Engineer: The target is a DUF7674 domain-containing protein from Xanthocytophaga, and the binder is a 69-residue minibinder.

Target sequence: MKSIIPLLALWQSVPSQSEKKKEIISQSDRENIYTLIQELADQTKVFALSYHFKDVRRCFMVAEDLLQHSDIQIRSAVSNVYLYSLSTLLDENNSLSSVLRSLLLPQLRKEYYRQLQASLP

Starting binder: SKIEKVVLILILFAKYFTPEEKEEVYKIIKKYSGGDEEKIVEEIKELLKKAKSSVLKIIAILLYYFKIN

Modelled complex:
């Protein structure tokens, strides 16, 4: 398919937020942020387990940028959802986890090791 | 195409858009007539960056890093 017209029709047909929803409250936005960041973490794991390291790196770049965002809810989602979820792969002692840790960007790496240190007895 | 990839990605995240935001995206894409594809993609990114929703701002960052260009 080389035409944009079918994609526009699809865009119009997919569900969106309710039209009757009142103006978004900060708590609603926070839960959407957490949900999206969890989805990003899940997709990062899929890429990692399938050895698509270029895509893993892109996910880490997104997370790195978001960890420096002015909005504390976004920063908290990266720290508490993204890295927490990824720790199941990052914490292992195998070649995959070694590669994944080597792909961590500076701020994301700093936060990962801060959390790892904090979890020690 | 680049615009096709952007639209496919946006469809995955459509649940985060209000109907008004969906219409704004539609209007931008509808202007595409085989002209400057990169201009249309940048208009979509700017729309997302200026949105009140923090989630749409995050989607703009996703589009930037996933080589939509």
């Amino acid at each position: 398919m080389k035409s944009i017209i079918p994609l526009l029709a699809l865009w119009q047909s997919v569900p969106s937020q309710s039209e009757k929803k009142k103006e978004i409250i900060s708590q609603s936005d926070r839960e959407n942020i957490y949900t999206l960041i969890q989805e990003l973490a899940d997709q990062t794991k899929v890429f990692a387990l399938s050895y698509h390291f270029k895509d893993v790196r892109r996910c880490f770049m997104v997370a790195e940028d978001l960890l420096q965002h002015s909005d504390i809810q976004i920063r908290s989602a990266v720290s508490n959802v993204y890295l927490y979820s990824l720790s199941t792969l990052l914490d292992e002692n195998n070649s995959l986890s070694s590669v994944l840790r080597s792909l961590l960007l500076p701020q994301l790496r700093k936060e990962y090791y801060r959390q790892l240190q904090a979890s020690l007895p | 195409s680049k615009i096709e990839k952007v639209v496919l990605i946006l469809i995955l995240f459509a649940k985060y858009f209000t109907p008004e935001e969906k219409e704004e995206v539609y209007k931008i894409i509808k202007k595409y007539s085989g002209g400057d594809e990169e201009k249309i993609v940048e208009e979509i990114k700017e729309l997302l960056k200026k949105a009140k929703s923090s989630v749409l701002k995050i989607i703009a960052i996703l589009l930037y890093y996933f080589k939509i260009n």

What is the site like?

Analyst: It is mostly helical, with hydrophobic target residues such as Leu7, Trp11, Leu36 and Val62 alongside the acidic Asp29, Glu39, Asp65 and Asp71. All structures and binding changes here are computed, not measured.

Engineer: The first step is K22E. Binder Lys22 lies against target Trp11 and Ser16 and hydrogen-bonds to the backbone of Trp11, Gln12 and Val14. Where does the variant stand?

Analyst: Far behind the start in predicted binding, with no reliable pose. Lysine probably donates hydrogen bonds to backbone carbonyls, which glutamate would repel.

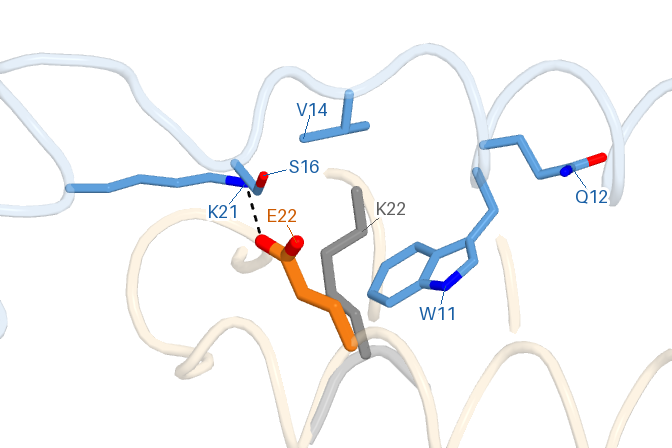
K22E near target Trp11, Gln12, Val14 and Ser16, with the old side chain gray, the new one orange and target residues blue. In every panel, a dashed line is a polar contact in that particular model; a bond that most other predictions lack is treated as absent in the text.

Engineer: Binder Ala14 sits against target Trp11 and Val14. What's the verdict on A14S?

Analyst: Unfavourable, with weaker predicted binding. Serine keeps target Val14 and hydrogen-bonds to the Pro15 backbone, but loses Trp11. This spot seems to prefer a nonpolar side chain.

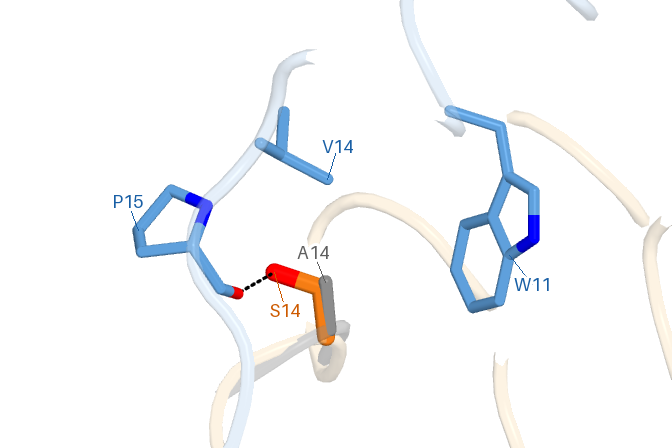
A14S with target Trp11, Val14 and Pro15.

Engineer: Next is E4F+Y16M+F17M+K67N. Binder Glu4 touches target Leu7, while Tyr16 meets target Asn32 and Leu36 and hydrogen-bonds to Glu39. Binder Phe17 contacts target Trp11 and the Gln17 backbone, and Lys67 has no steady partner. How does this fare?

Analyst: Far worse in the model, which cannot place it confidently. Removing two interface rings may be responsible, but no edit is isolated.

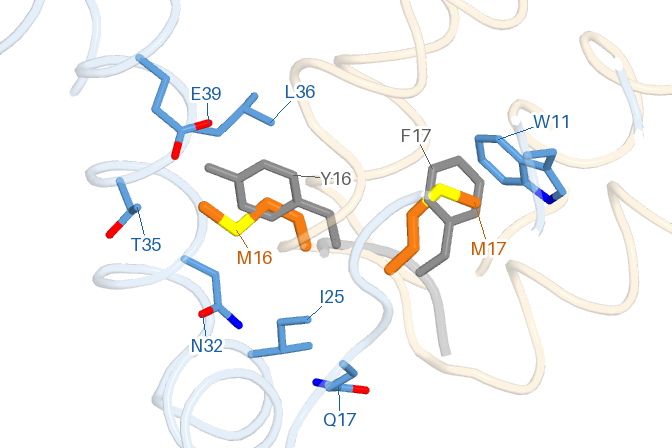
Y16M and F17M near target Trp11, Gln17, Asn32, Leu36 and Glu39.

Engineer: Take F13Y+P19N+I61N+Y65V. Binder Phe13 rests on target Leu36, and Pro19 grazes the target's Gln17 loop. Binder Ile61 meets target Asp65 and Leu66, while Tyr65 covers target Met61 and Val62 and hydrogen-bonds to Asp65. What is the impact?

Analyst: Most likely strongly negative, and no dependable pose is predicted. I61N and Y65V may strip hydrophobic cover from one target helix, though the other edits could contribute.

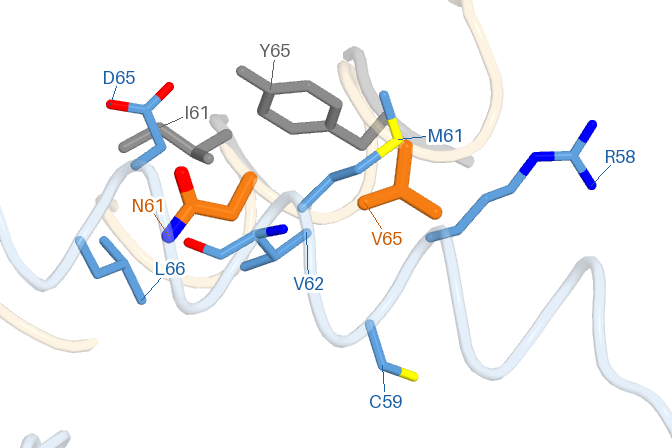
Y65V and I61N near target Met61, Val62, Asp65 and Leu66.

Engineer: Consider V55A, where the binder's valine presses on target Asn32 and Ile33. Does it raise, lower or preserve binding?

Analyst: It raises predicted binding and becomes the current lead. Alanine only brushes target Asp29, Asn32 and Leu36. Binder Lys15 gains a backbone hydrogen bond with target Gln17, while binder Ser54 loses its bond to target Asp71. A smaller residue perhaps lets the helix settle better.

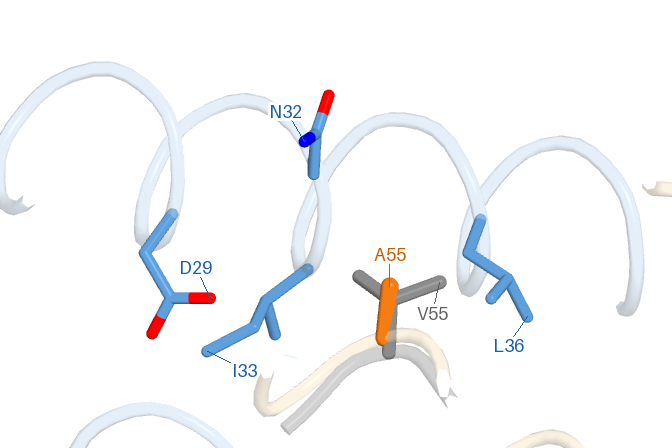
V55A with target Asp29, Asn32, Ile33 and Leu36.

Engineer: Binder Val7 touches target Leu7. Which way does V7I push binding?

Analyst: Predicted binding stays about put, so the lead stands. Isoleucine meets the same leucine, and its extra carbon apparently adds little.

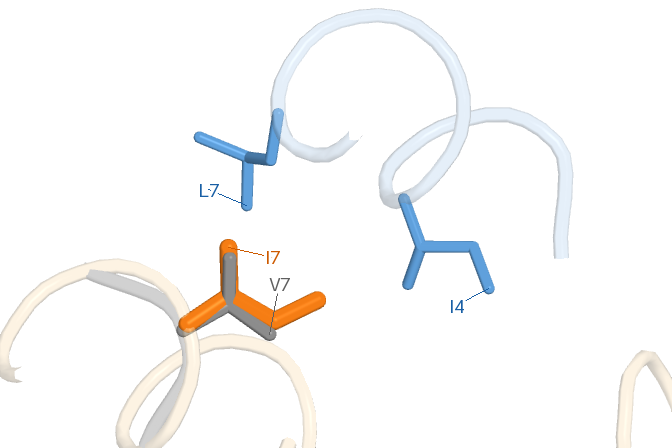
V7I with target Ile4 and Leu7.

Engineer: Now V7I+S33G+S54K+K67F. Binder Val7 is as before, Ser54 hydrogen-bonds to target Asp29 and touches Ile33, and binder Ser33 and Lys67 lack steady contacts. Where does this stand?

Analyst: Ahead in the predictions, so all four edits carry forward. Binder Ile7 reaches target Ile4, Leu7 and Leu8. Binder Lys54 lies along target Ile33 and Ile74, forms a salt bridge with Asp71 and hydrogen-bonds to Gln73. Binder Gly33 and Phe67 make no lasting contact. Lysine plausibly suits this partly greasy, partly acidic patch, but the credit belongs to the set.

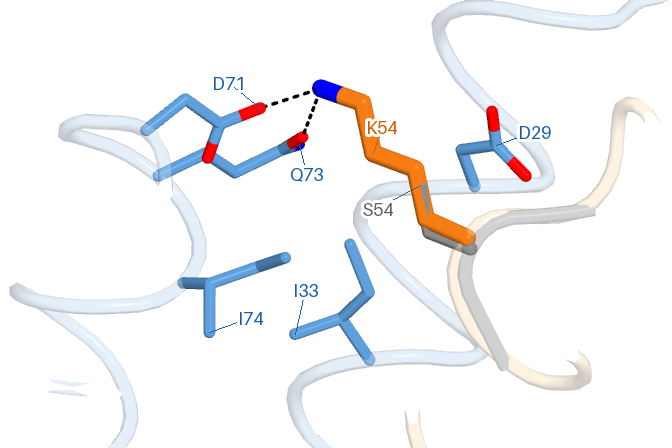
S54K with target Asp29, Ile33, Asp71, Gln73 and Ile74.

Engineer: What's the verdict on E4D+F17Q+E20F+L62R? Binder Glu4 and Phe17 still touch target Leu7 and Trp11, respectively. Binder Glu20 pairs with target Lys22 near the like-charged Glu19, and binder Leu62 skims target Leu40 and Val62.

Analyst: Very unfavourable by prediction, with no trustworthy pose. Polar residues facing hydrophobic surface and a broken salt bridge are possible causes that cannot be separated.

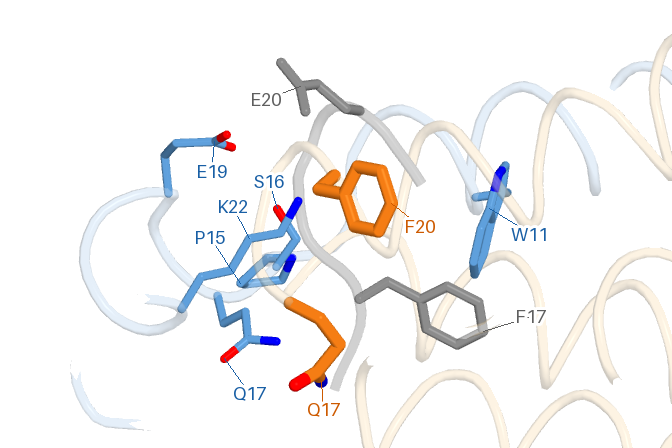
F17Q and E20F near target Trp11, Gln17, Glu19 and Lys22.

Engineer: In F13W+F17L+A55L+N69I, binder Phe13 starts on target Leu36 and Phe17 on target Trp11. Binder Ala55 and Asn69 just graze target Leu36 and Met61, respectively. How does it fare?

Analyst: Far worse, the model predicts. Binder Trp13 adds a hydrogen bond to target Glu39, Leu17 keeps the old contacts, and Leu55 and Ile69 engage their partners more fully. Yet binder Lys15 loses its salt bridge to target Glu39, and binder Ile58 loses target Ile37. Added bulk around target Leu36 may disturb the fit.

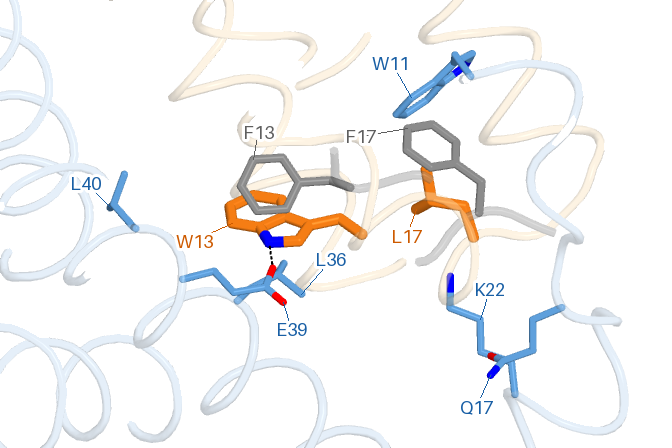
F13W and F17L near target Trp11, Leu36 and Glu39.

Engineer: Binder Ile3 scarcely reaches target Ile4. How would you describe the impact of I3Y?

Analyst: Negligible, by prediction, so it is not kept. Tyrosine makes fuller contact with target Ile4, but this position is probably too peripheral to matter much.

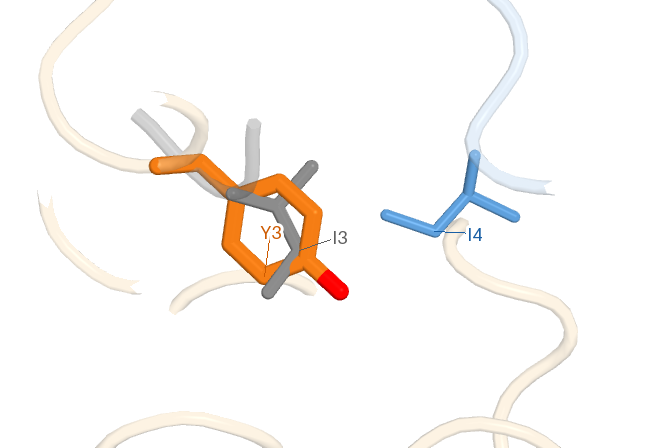
I3Y with target Ile4.

Engineer: Consider I59Y, where the binder's isoleucine leans on target Leu36. Does it raise, lower or preserve binding?

Analyst: It lowers predicted binding sharply, leaving the pose uncertain. There may be no room for a large ring with a polar tip.

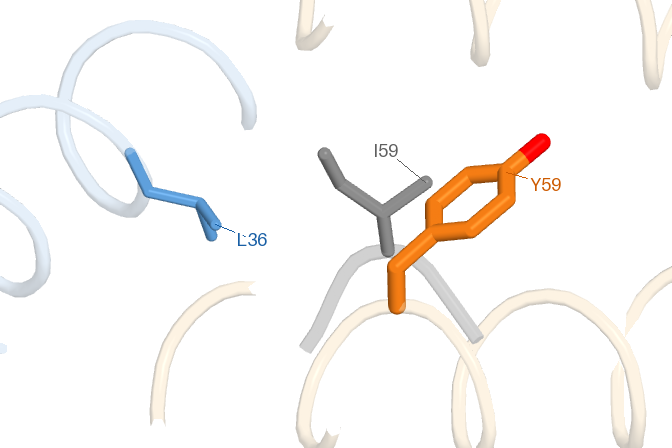
I59Y with target Leu36.

Engineer: Binder Ile61 now contacts target Val62 and Asp65. Which way does I61L push binding?

Analyst: Neither way appreciably in the model, and the lead keeps isoleucine. Leucine touches target Asp65 and Leu66, so a similarly sized hydrophobe seems to serve as well.

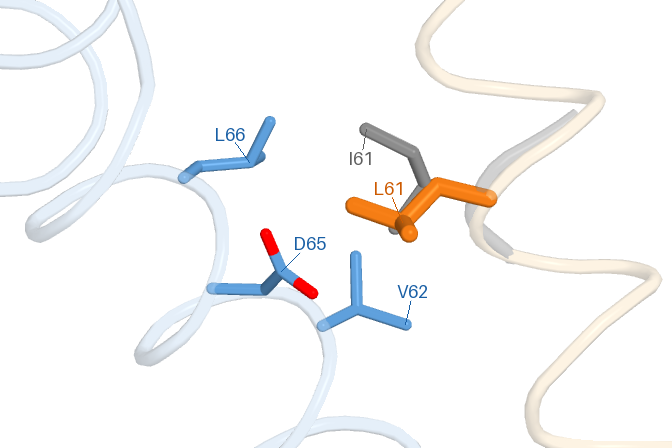
I61L with target Val62, Asp65 and Leu66.

Engineer: Next is L10V+I11V+T18Y+I61V. Binder Leu10 and Ile11 both meet target Trp11, with Ile11 also on target Leu10. Binder Thr18 brushes target Ser16 and Gln17, and Ile61 is as before. Where does it stand?

Analyst: Far behind the current lead, in a different predicted pose. Binder Val10 only grazes target Leu36, and the other new residues hold no steady contact. Shortening several hydrophobes together probably loosens the fit.

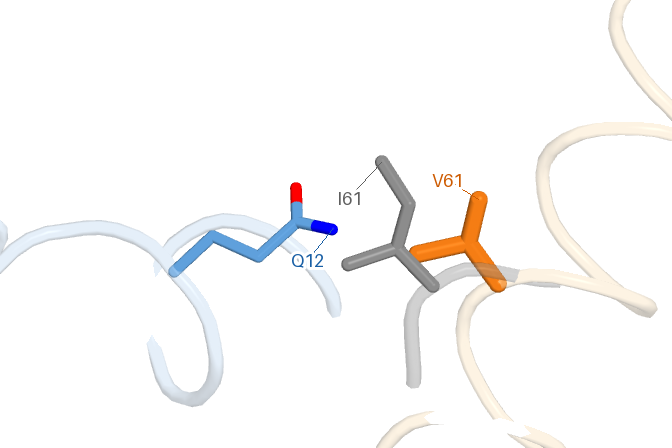
I61V with target Gln12, the two designs superimposed.

Engineer: Binder Ile9 has no consistent target contact. What's the verdict on I9F?

Analyst: Favourable: predicted binding improves, making this the current lead. Phenylalanine has no steady partner either. Binder Lys54 gains a backbone hydrogen bond to target Asp29, and binder Leu62 settles against target Val62. The effect may be indirect, since the contacts at position 9 don't explain it.

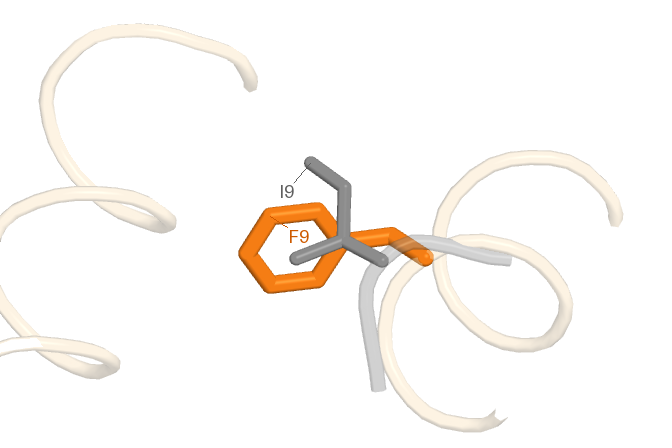
I9F, with no target residue close enough to draw.

Engineer: Binder Tyr26 lies across target Leu8 and Gln12. How does Y26D fare?

Analyst: Much worse in the predictions. Aspartate hydrogen-bonds to target Trp11 and Gln12 but leaves Leu8, and binder Lys22 and Glu23 lose hydrogen bonds to the target. The new polar contacts apparently cannot replace the ring's broad surface.

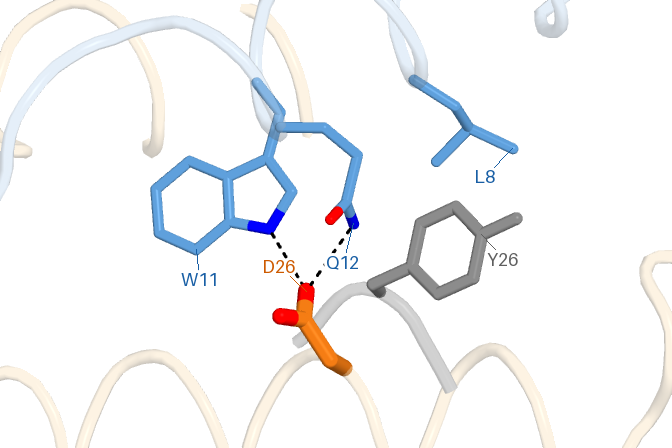
Y26D with target Leu8, Trp11 and Gln12.

Engineer: Binder Tyr16 still touches target Asn32 and Leu36 and hydrogen-bonds to Glu39. What is the impact of Y16E?

Analyst: Severely negative, most likely, as the model finds no convincing pose. Glutamate removes the ring and probably repels target Glu39.

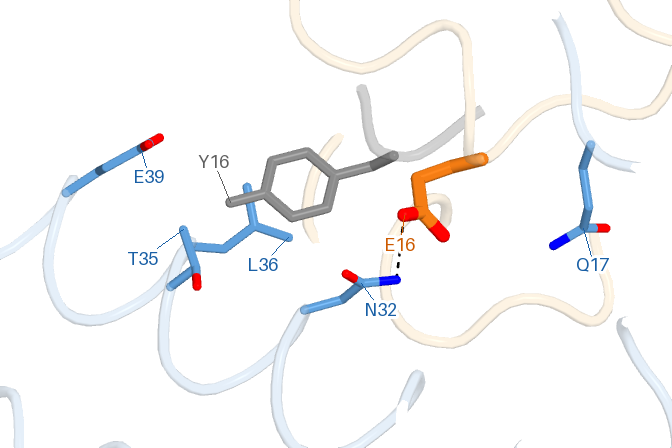
Y16E near target Asn32, Leu36 and Glu39.

Engineer: Consider L62E, with the binder's leucine against target Val62. Does it raise, lower or preserve binding?

Analyst: It greatly lowers predicted binding. Glutamate still touches target Val62, but burying a charge there is probably costly, which also fits the earlier variant containing L62R.

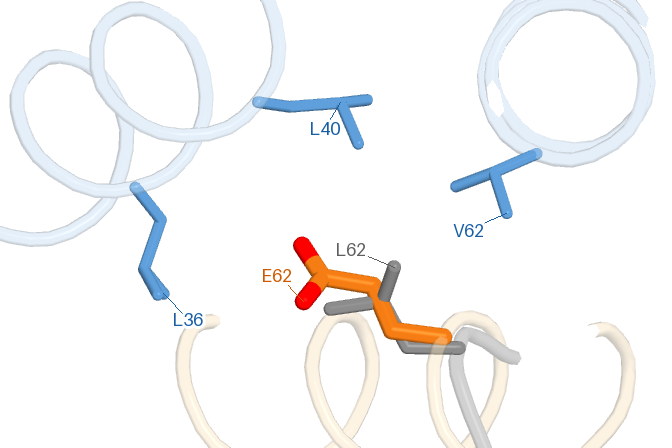
L62E with target Leu36, Leu40 and Val62.

Engineer: Binder Phe66 rests against target Arg58 and Cys59. Which way does F66L push binding?

Analyst: Steeply downward in the model, with no well-defined pose. Leucine is hydrophobic too, so the ring's size or flat face seems to matter.

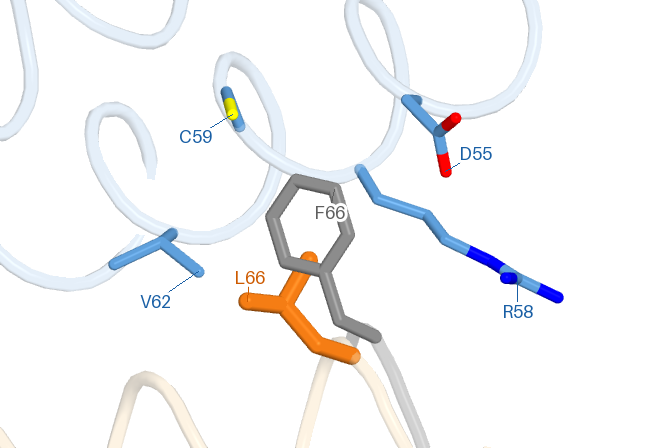
F66L near target Asp55, Arg58, Cys59 and Val62.

Engineer: Which design is best overall?

Analyst: The one carrying V7I+I9F+S33G+S54K+V55A+K67F. It has a confidently modelled interface and is predicted to bind far better than the start.

Final binder: SKIEKVILFLILFAKYFTPEEKEEVYKIIKKYGGGDEEKIVEEIKELLKKAKSKALKIIAILLYYFFIN

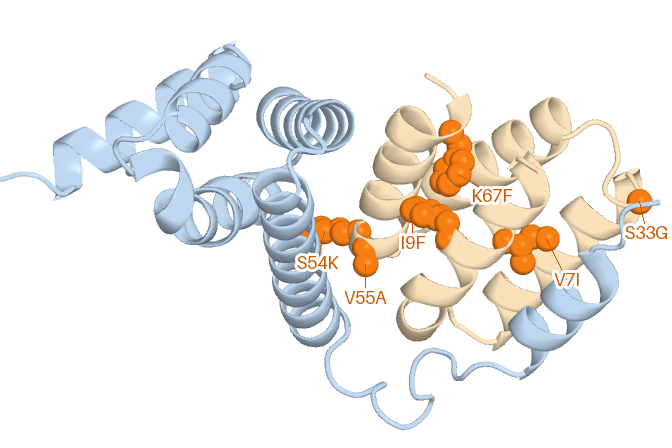
The final complex, with the target pale blue, the binder pale orange and side chains that differ from the start as orange spheres.

Engineer: What does this target want from a binder?

Analyst: The predictions favor nonpolar cover around target Trp11, supplied by binder Leu10, Ile11, Ala14 and Phe17, with binder Lys22 bonding to the nearby target backbone. They favor rings at binder positions 16, 26 and 66, facing target Leu36, Leu8 and Arg58, respectively. Along the binder's last helix, they favor medium aliphatic residues at 59, 61 and 62, a small one at 55 and possibly lysine at 54, near target Asp71. They argue against acids at binder positions 16, 22, 26 and 62, serine at 14, tyrosine at 59, and shortening several interface hydrophobes at once.